The target is an alpha/beta hydrolase from Alphaproteobacteria.

Target sequence: MIPSCDAFDFLLLPGLGNSGVDHWQSHWSMAFPNASRVLQDDWDTPQLPDWLARLDNAVAQGKRPAILIAHSLGVALAVHWLASREPGRVKAAFLVAPSDVESTDHTPDTIRNFAPLPRTRLPVPTITVASSDDPFVTLERACTFASDWGSAFHDAGALGHLNGVSRLGLWPQGLVLLGRLLNRVSTTSD

Starting minibinder sequence: NKEIDDLLAEIKEELEKKSPEVQYKSYSLIVKTFNKKDIEDFSEEEKDRKEIKSLKEILKTIKAA

A model of the two together, with the target as the first chain:
């Protein structure tokens, strides 16, 4: 039997500056009672060790299979975590609009401490969703990250940074992709 | 696939007309619909036909809500 979406914990990982009320992550948080946002002490001066510690705590807080649902710098957090931790109950990651934490041309110095971004094959199924005109990463670079991670890659077209101003609203395509990711967990978990 | 893109756009438009309660319940429906064991041996055309069928069922359910 393929588990329903409420058999999982959805752990939402926002990026720099958190995610405002119009962000798809905020809409999904309202829609899914099994979704929770991993809170950071400082959204504006992020430190990788601090962000990893908060994710460690969030993973430890529950027993159900967990899906990481990450945006922007939250993708870098998810990848660092998966590359350095035993996954445990974390069974997949939904990786949206990865920020190029290494690029001085595309991202601010405030996130540079997340560099270098791990480029190893990740131990769980993942999907990477990228926008072709994202100002914080080139499409080619996002595709290369996904390849290195062993991640399924989806080009969402020209949707900016896939954030609140992208006007994704409820984002039905994102929900379709999430459903497909969960199917890969059910197949491999059996 | 243009038909898939058109259906997704129509689903978004229909959801925007609905109450917040219907919108949020529809999220779980969409995820559940595509969290089904799929046959990876299907051709791209067969996968598209299955996706189109699923999106049409979702749209019908949303319109009825």
């Amino acid at each position: 039997m393929i588990p329903s979406c409420d058999a999982f914990d959805f752990l939402l990982l926002p990026g720099l500056g958190n995610s405002g009320v119009d962000h798809w992550q905020s809409h999904w948080s309202m829609a899914f009672p099994n979704a929770s946002r991993v809170l950071q002490d400082d959204w504006d001066t992020p430190q990788l060790p601090d962000w990893l510690a908060r994710l460690d705590n969030a993973v430890a807080q529950g027993k159900r299979p967990a899906i990481l649902i990450a945006h922007s710098l939250g993708v870098a957090l998810a990848v660092h975590w998966l590359a350095s931790r035993e996954p445990g109950r974390v069974k997949a990651a939904f990786l949206v609009a990865p920020s190029d934490v290494e690029s001085t041309d595309h991202t601010p110095d405030t996130i540079r401490n997340f560099a270098p971004l791990p480029r190893t094959r990740l131990p769980v199924p993942t999907i990477t969703v990228a926008s072709s005109d994202d100002p914080f990463v080139t499409l080619e670079r996002a595709c290369t990250f996904a390849s290195d991670w062993g991640s399924a890659f989806h080009d969402a077209g020209a949707l900016g940074h896939l954030n609140g101003v992208s006007r994704l609203g409820l984002w039905p395509q994102g929900l379709v992709l999430l459903g497909r990711l969960l199917n890969r967990v059910s197949t491999t978990s059996d | 696939n243009k038909e898939i893109d058109d259906l997704l756009a129509e689903i978004k438009e229909e959801l925007e007309k609905k109450s917040p309660e219907v919108q949020y319940k529809s999220y779980s429906l969409i995820v559940k619909t595509f969290n089904k064991k799929d046959i990876e041996d299907f051709s791209e055309e067969e996968k598209d036909r299955k996706e189109i069928k699923s999106l049409k069922e979702i749209l019908k359910t949303i319109k009825a809500a």

Every structure and binding outcome here comes from computation, and none has been measured.

## Variant 1: Q23M/Y24V

In the binder's second helix, Gln23 rests against target Leu170, and Tyr24 against target Ala31. What does Q23M/Y24V do to predicted affinity?

It lowers it sharply, so the starting sequence remains the working design. No reliable complex emerges, and neither substitution can be blamed alone.

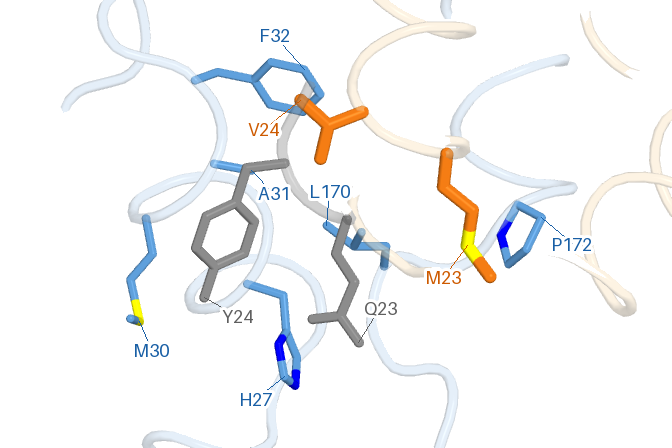
Q23M/Y24V near target Ala31 and Leu170, with old side chains gray, new ones orange and target residues blue. Throughout, dashed lines are the polar contacts of just the one model drawn; only those that persist from model to model count as bonds in the text.

## Variant 2: E51Q

Glu51, in the binder's third helix, forms a salt bridge with target Arg180. Is predicted binding tighter, looser or the same with E51Q?

Looser. Gln51 finds no stable partner, and packing shifts around target Pro172 and Val176. A neutral amide is probably a poor replacement for the charge that paired with the arginine.

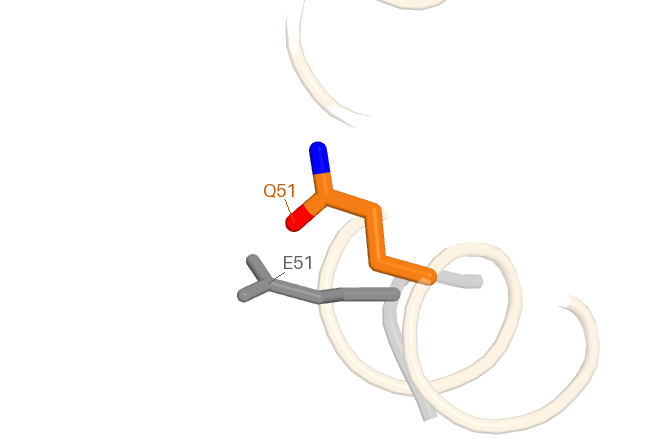
E51Q, with the old binder overlaid on the new pose and no target residue close enough to draw.

## Variant 3: L8V

Leu8, in the binder's first helix, lies against target Pro172 and Gln173. What does L8V do to the modelled interaction?

It loosens it greatly, leaving the binder's placement uncertain. Valine is shorter and less suited to helices, and either property could matter.

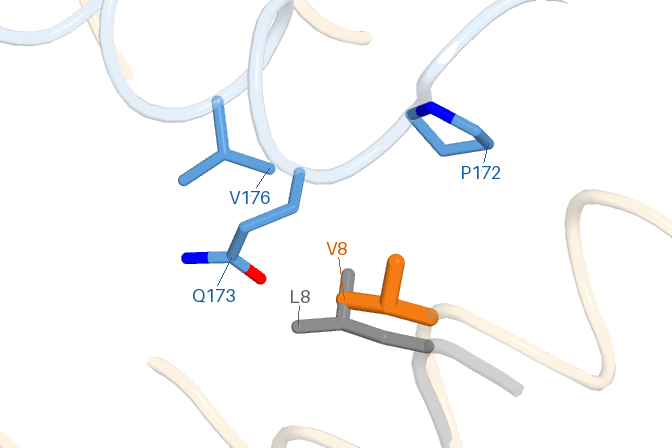
L8V beside target Pro172, Gln173 and Val176.

## Variant 4: Y24V/F34L

Binder Tyr24 touches target Ala31, while Phe34, further along the second helix, covers target Val176, Gly179 and Arg180. Could Y24V/F34L give a tighter predicted hold?

No, a far looser one, with no dependable pose. Both variants containing Y24V fare badly, which casts suspicion on valine without isolating it.

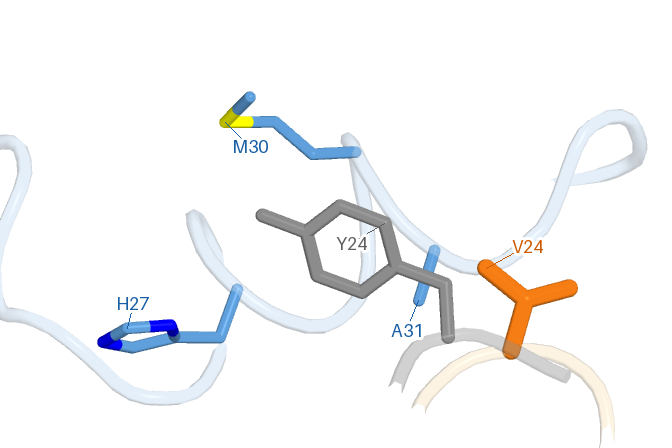
Y24V near target His27, Met30 and Ala31.

## Variant 5: I30F/N35Y

On the binder's second helix, Ile30 meets target Leu175 and Val176. Binder Asn35 nestles among target Ile2, Gly179, Leu182 and Asn183, hydrogen bonding to the backbones of Pro3 and Asn183. How does I30F/N35Y affect computed affinity?

Affinity decreases steeply, and no convincing complex forms. One or both new rings may crowd a close-fitting surface.

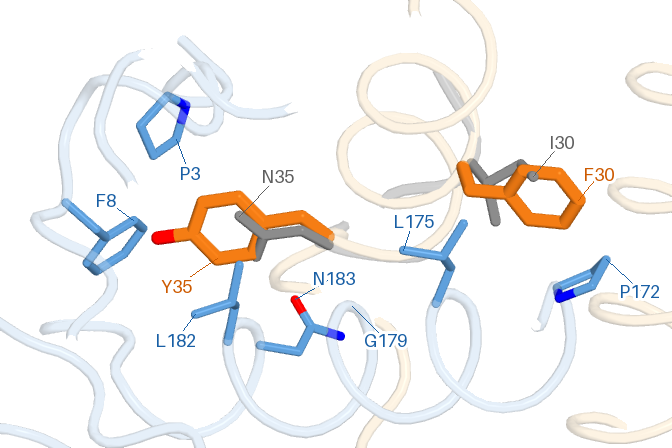
I30F/N35Y among target Pro3, Leu175, Gly179 and Asn183.

## Variant 6: L8Q

Binder Leu8 offers a nonpolar side chain to target Pro172 and Gln173. What is the effect of L8Q on predicted binding?

Unfavourable: binding suffers. Gln8 still touches target Gln173 but loses Pro172, suggesting that the proline ring prefers a hydrophobic partner with leucine's reach.

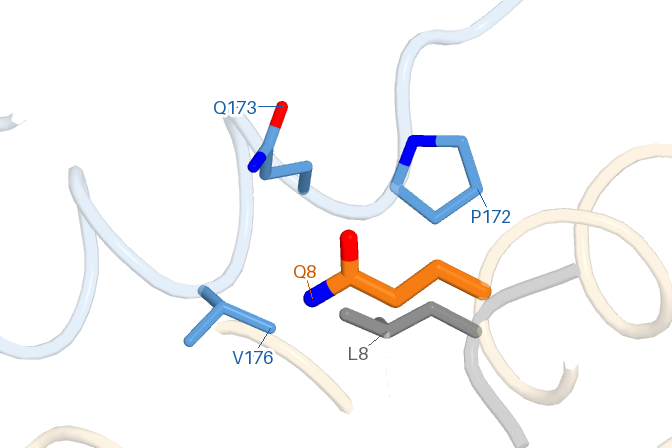
L8Q beside target Pro172, Gln173 and Val176.

## Variant 7: N35D/L55I

Binder Asn35 bonds to the target backbone at Pro3 and Asn183, while Leu55, in the binder's third helix, grazes target Val176. What does N35D/L55I do to expected affinity?

It lowers it. Asp35 keeps the bond to target Asn183 but loses Pro3 and Ile2, and Ile55 makes no lasting contact. Binder Lys25 and Lys32 pick up target Ile2 and Pro3, respectively. Aspartate's side chain cannot donate a hydrogen bond to a backbone carbonyl, which may hurt, though L55I could contribute too.

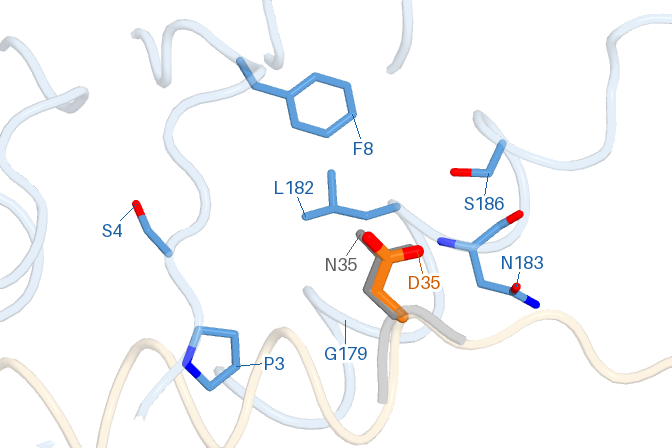
N35D among target Pro3, Gly179, Leu182 and Asn183.

## Variant 8: Y24W/I30V

Binder Tyr24 contacts target Ala31, and binder Ile30 contacts target Leu175 and Val176. Does Y24W/I30V leave modelled binding tighter, looser or the same?

Much looser. Both new residues keep those partners, although binder Phe34 loses target Arg180. The contacts do not explain so large a drop.

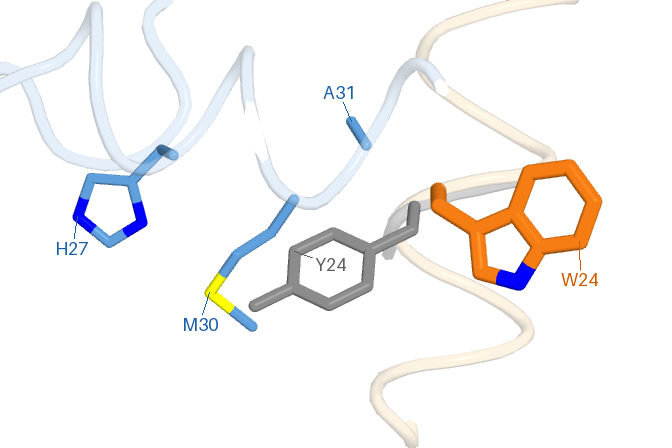
Y24W near target His27, Met30 and Ala31.

## Variant 9: Y24F

Y24F removes only the hydroxyl from the binder ring that touches target Ala31. What does it do to the predicted interaction?

Nothing notable; the interaction holds, and the working design keeps tyrosine. Phe24 touches target Ala31, Phe32 and Pro33, and the hydroxyl appears dispensable.

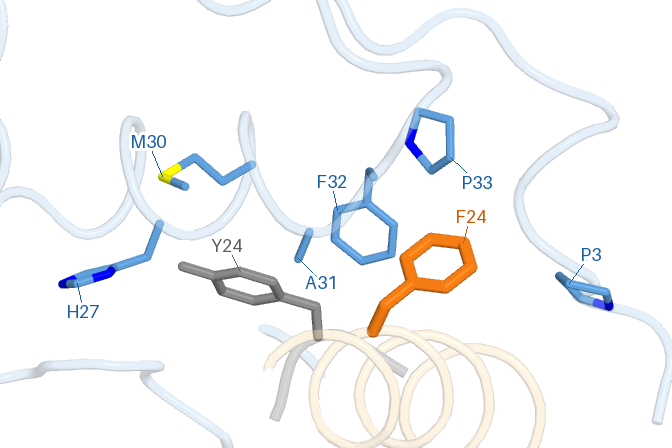
Y24F beside target Ala31, Phe32 and Pro33.

## Variant 10: L55V

Binder Leu55 only brushes target Val176. Could L55V tighten the computed hold?

No, the hold loosens. Val55 has no consistent target contact, and binder Phe34 loses target Arg180, although binder Leu8 gains target Val176. Leucine may support neighbouring interface residues more than it grips the target itself.

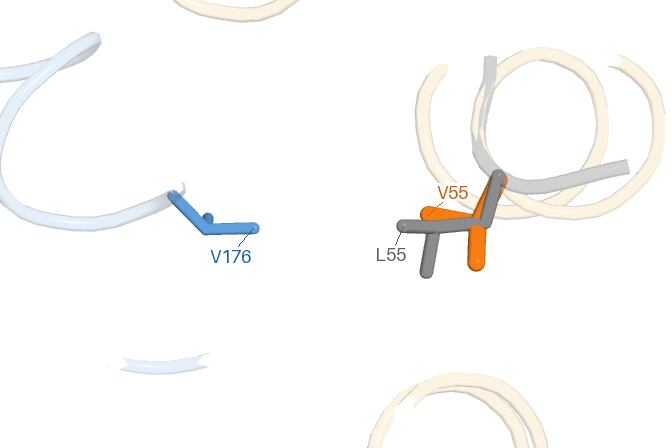
L55V near target Val176.

## Variant 11: F34Y

Binder Phe34 lies across Val176, Gly179 and Arg180 on a target helix. How does F34Y affect predicted affinity?

Affinity decreases. Tyr34 keeps the same partners, so the contacts offer no explanation. Placing a hydroxyl in this snug patch may carry a cost.

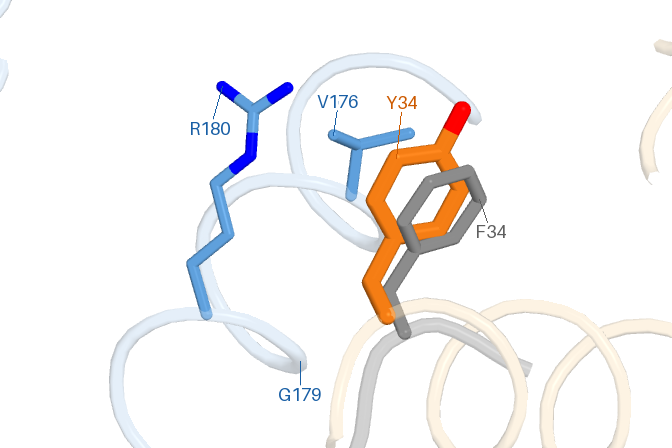
F34Y against target Val176, Gly179 and Arg180.

## Variant 12: K37E

Lys37, in the loop after the binder's second helix, hydrogen bonds through its backbone to target Asn183. What effect does K37E have on modelled binding?

Favourable: binding improves, and K37E enters the working design. Glu37 forms a salt bridge with target Arg180, plausibly replacing repulsion with attraction. Nearby, binder Lys32 reaches target Cys5, and the backbone of binder Asn35 bonds to target Gly179 and Asn183, while binder Lys36 loses its bond to the latter.

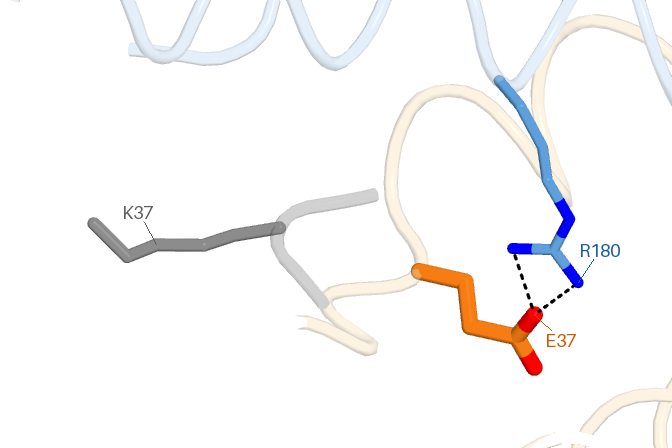
K37E beside target Arg180, with the old binder overlaid on the new pose.

## Variant 13: K32L

Lys32, on the binder's second helix, now touches target Cys5. Is expected binding tighter, looser or the same with K32L?

About the same, so lysine stays. Leu32 touches target Ser4 and Cys5, and binder Val31 gains target Leu178, but binder Asn35 loses its bond to target Pro3. These changes may cancel.

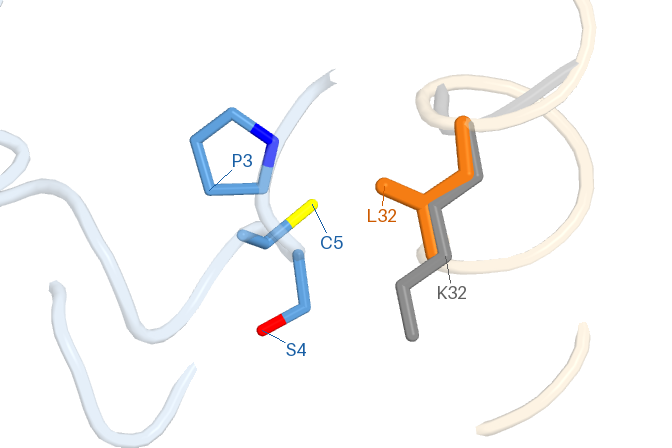
K32L near target Pro3, Ser4 and Cys5.

## Variant 14: Y24A/N35Q

In the working design, Tyr24 touches target Ala31, Phe32 and Pro33. Binder Asn35 contacts target Ile2 and Leu182 and bonds with Pro3, Gly179 and Asn183. What does Y24A/N35Q do to the predicted interaction?

It tightens it greatly, and both substitutions are carried forward. Ala24 touches only target Ala31. Gln35 bonds to the target backbone at Pro3 and Cys5 while retaining Leu182 and Asn183, and binder Val31 gains target Leu178. The longer amide may reach the target's N-terminal segment better, but neither substitution is tested alone.

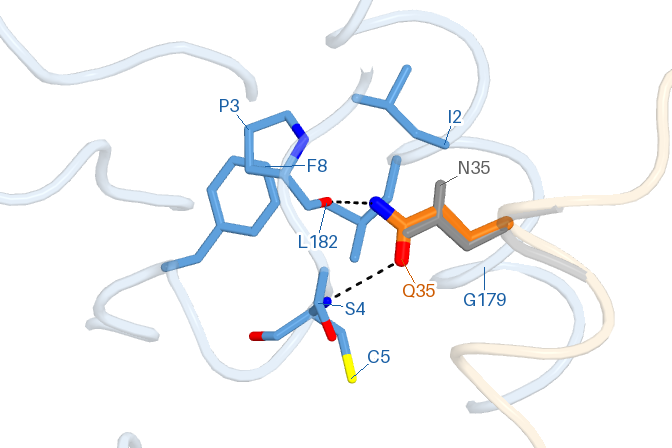
N35Q among target Pro3, Cys5 and Leu182.

## Variant 15: K12G

Lys12, in the binder's first helix, bonds to the backbone of target Arg167 and leans on target Pro172. Could K12G give a tighter modelled hold?

No, a far looser one, without a trustworthy pose. Glycine removes the side chain behind those contacts and may also destabilise the helix.

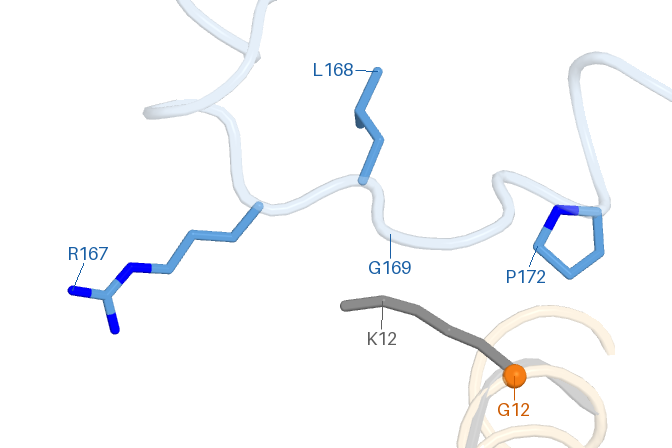
K12G near target Arg167 and Pro172, with the variant overlaid on the earlier design's pose.

## Variant 16: Y27A

Tyr27, on the binder's second helix, touches target Trp28, Ala31, Phe32, Leu170 and Leu175 and bonds to the backbone of Leu170. How does Y27A affect computed affinity?

Affinity increases, and Y27A joins the working design. Ala27 keeps only target Phe32 and Leu175, and binder Leu15 loses target Leu170. These losses do not explain the gain; alanine may relieve crowding or stabilise the helix.

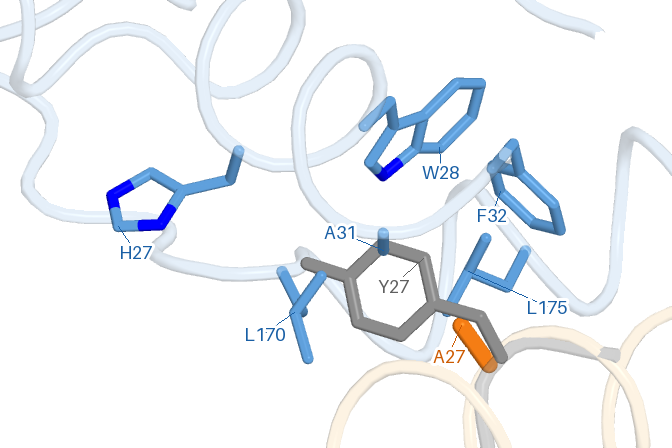
Y27A among target Trp28, Phe32, Leu170 and Leu175.

## Which design ranks highest?

Y24A/Y27A/N35Q/K37E does. It is predicted to bind far better than the start, with a confidently modelled interface.

Final sequence: NKEIDDLLAEIKEELEKKSPEVQAKSASLIVKTFQKEDIEDFSEEEKDRKEIKSLKEILKTIKAA

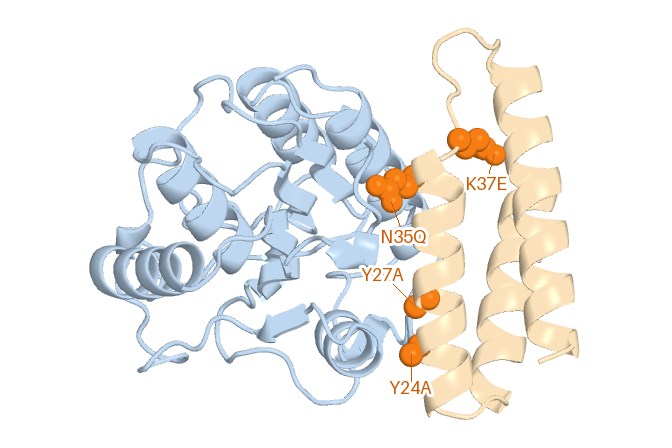
The final complex, with the target pale blue, the binder pale orange and the Y24A/Y27A/N35Q/K37E side chains as orange spheres.

## What does this target want from a binder?

The predictions favour hydrophobic packing along the target helix from Pro172 to Arg180, supplied by binder Leu8, Ile11, Ile30, Val31 and Phe34. Single substitutions support keeping leucine at 8, phenylalanine at 34 and the peripheral leucine at 55. Alanine is preferred to tyrosine at 27, and alanine at 24 does well together with glutamine at 35.

Around that core, they favour specific polar partners: binder Lys12 for the backbone of target Arg167, binder Gln35 for the backbones of target Pro3 and Cys5, and acidic side chains at binder positions 37 and 51 for target Arg180.

They disfavour valine or glutamine at binder position 8, glycine at 12, tyrosine at 34, glutamine at 51 and valine at 55. Valine or tryptophan at 24, phenylalanine or valine at 30, and tyrosine or aspartate at 35 also warrant caution, though that evidence comes only from paired substitutions.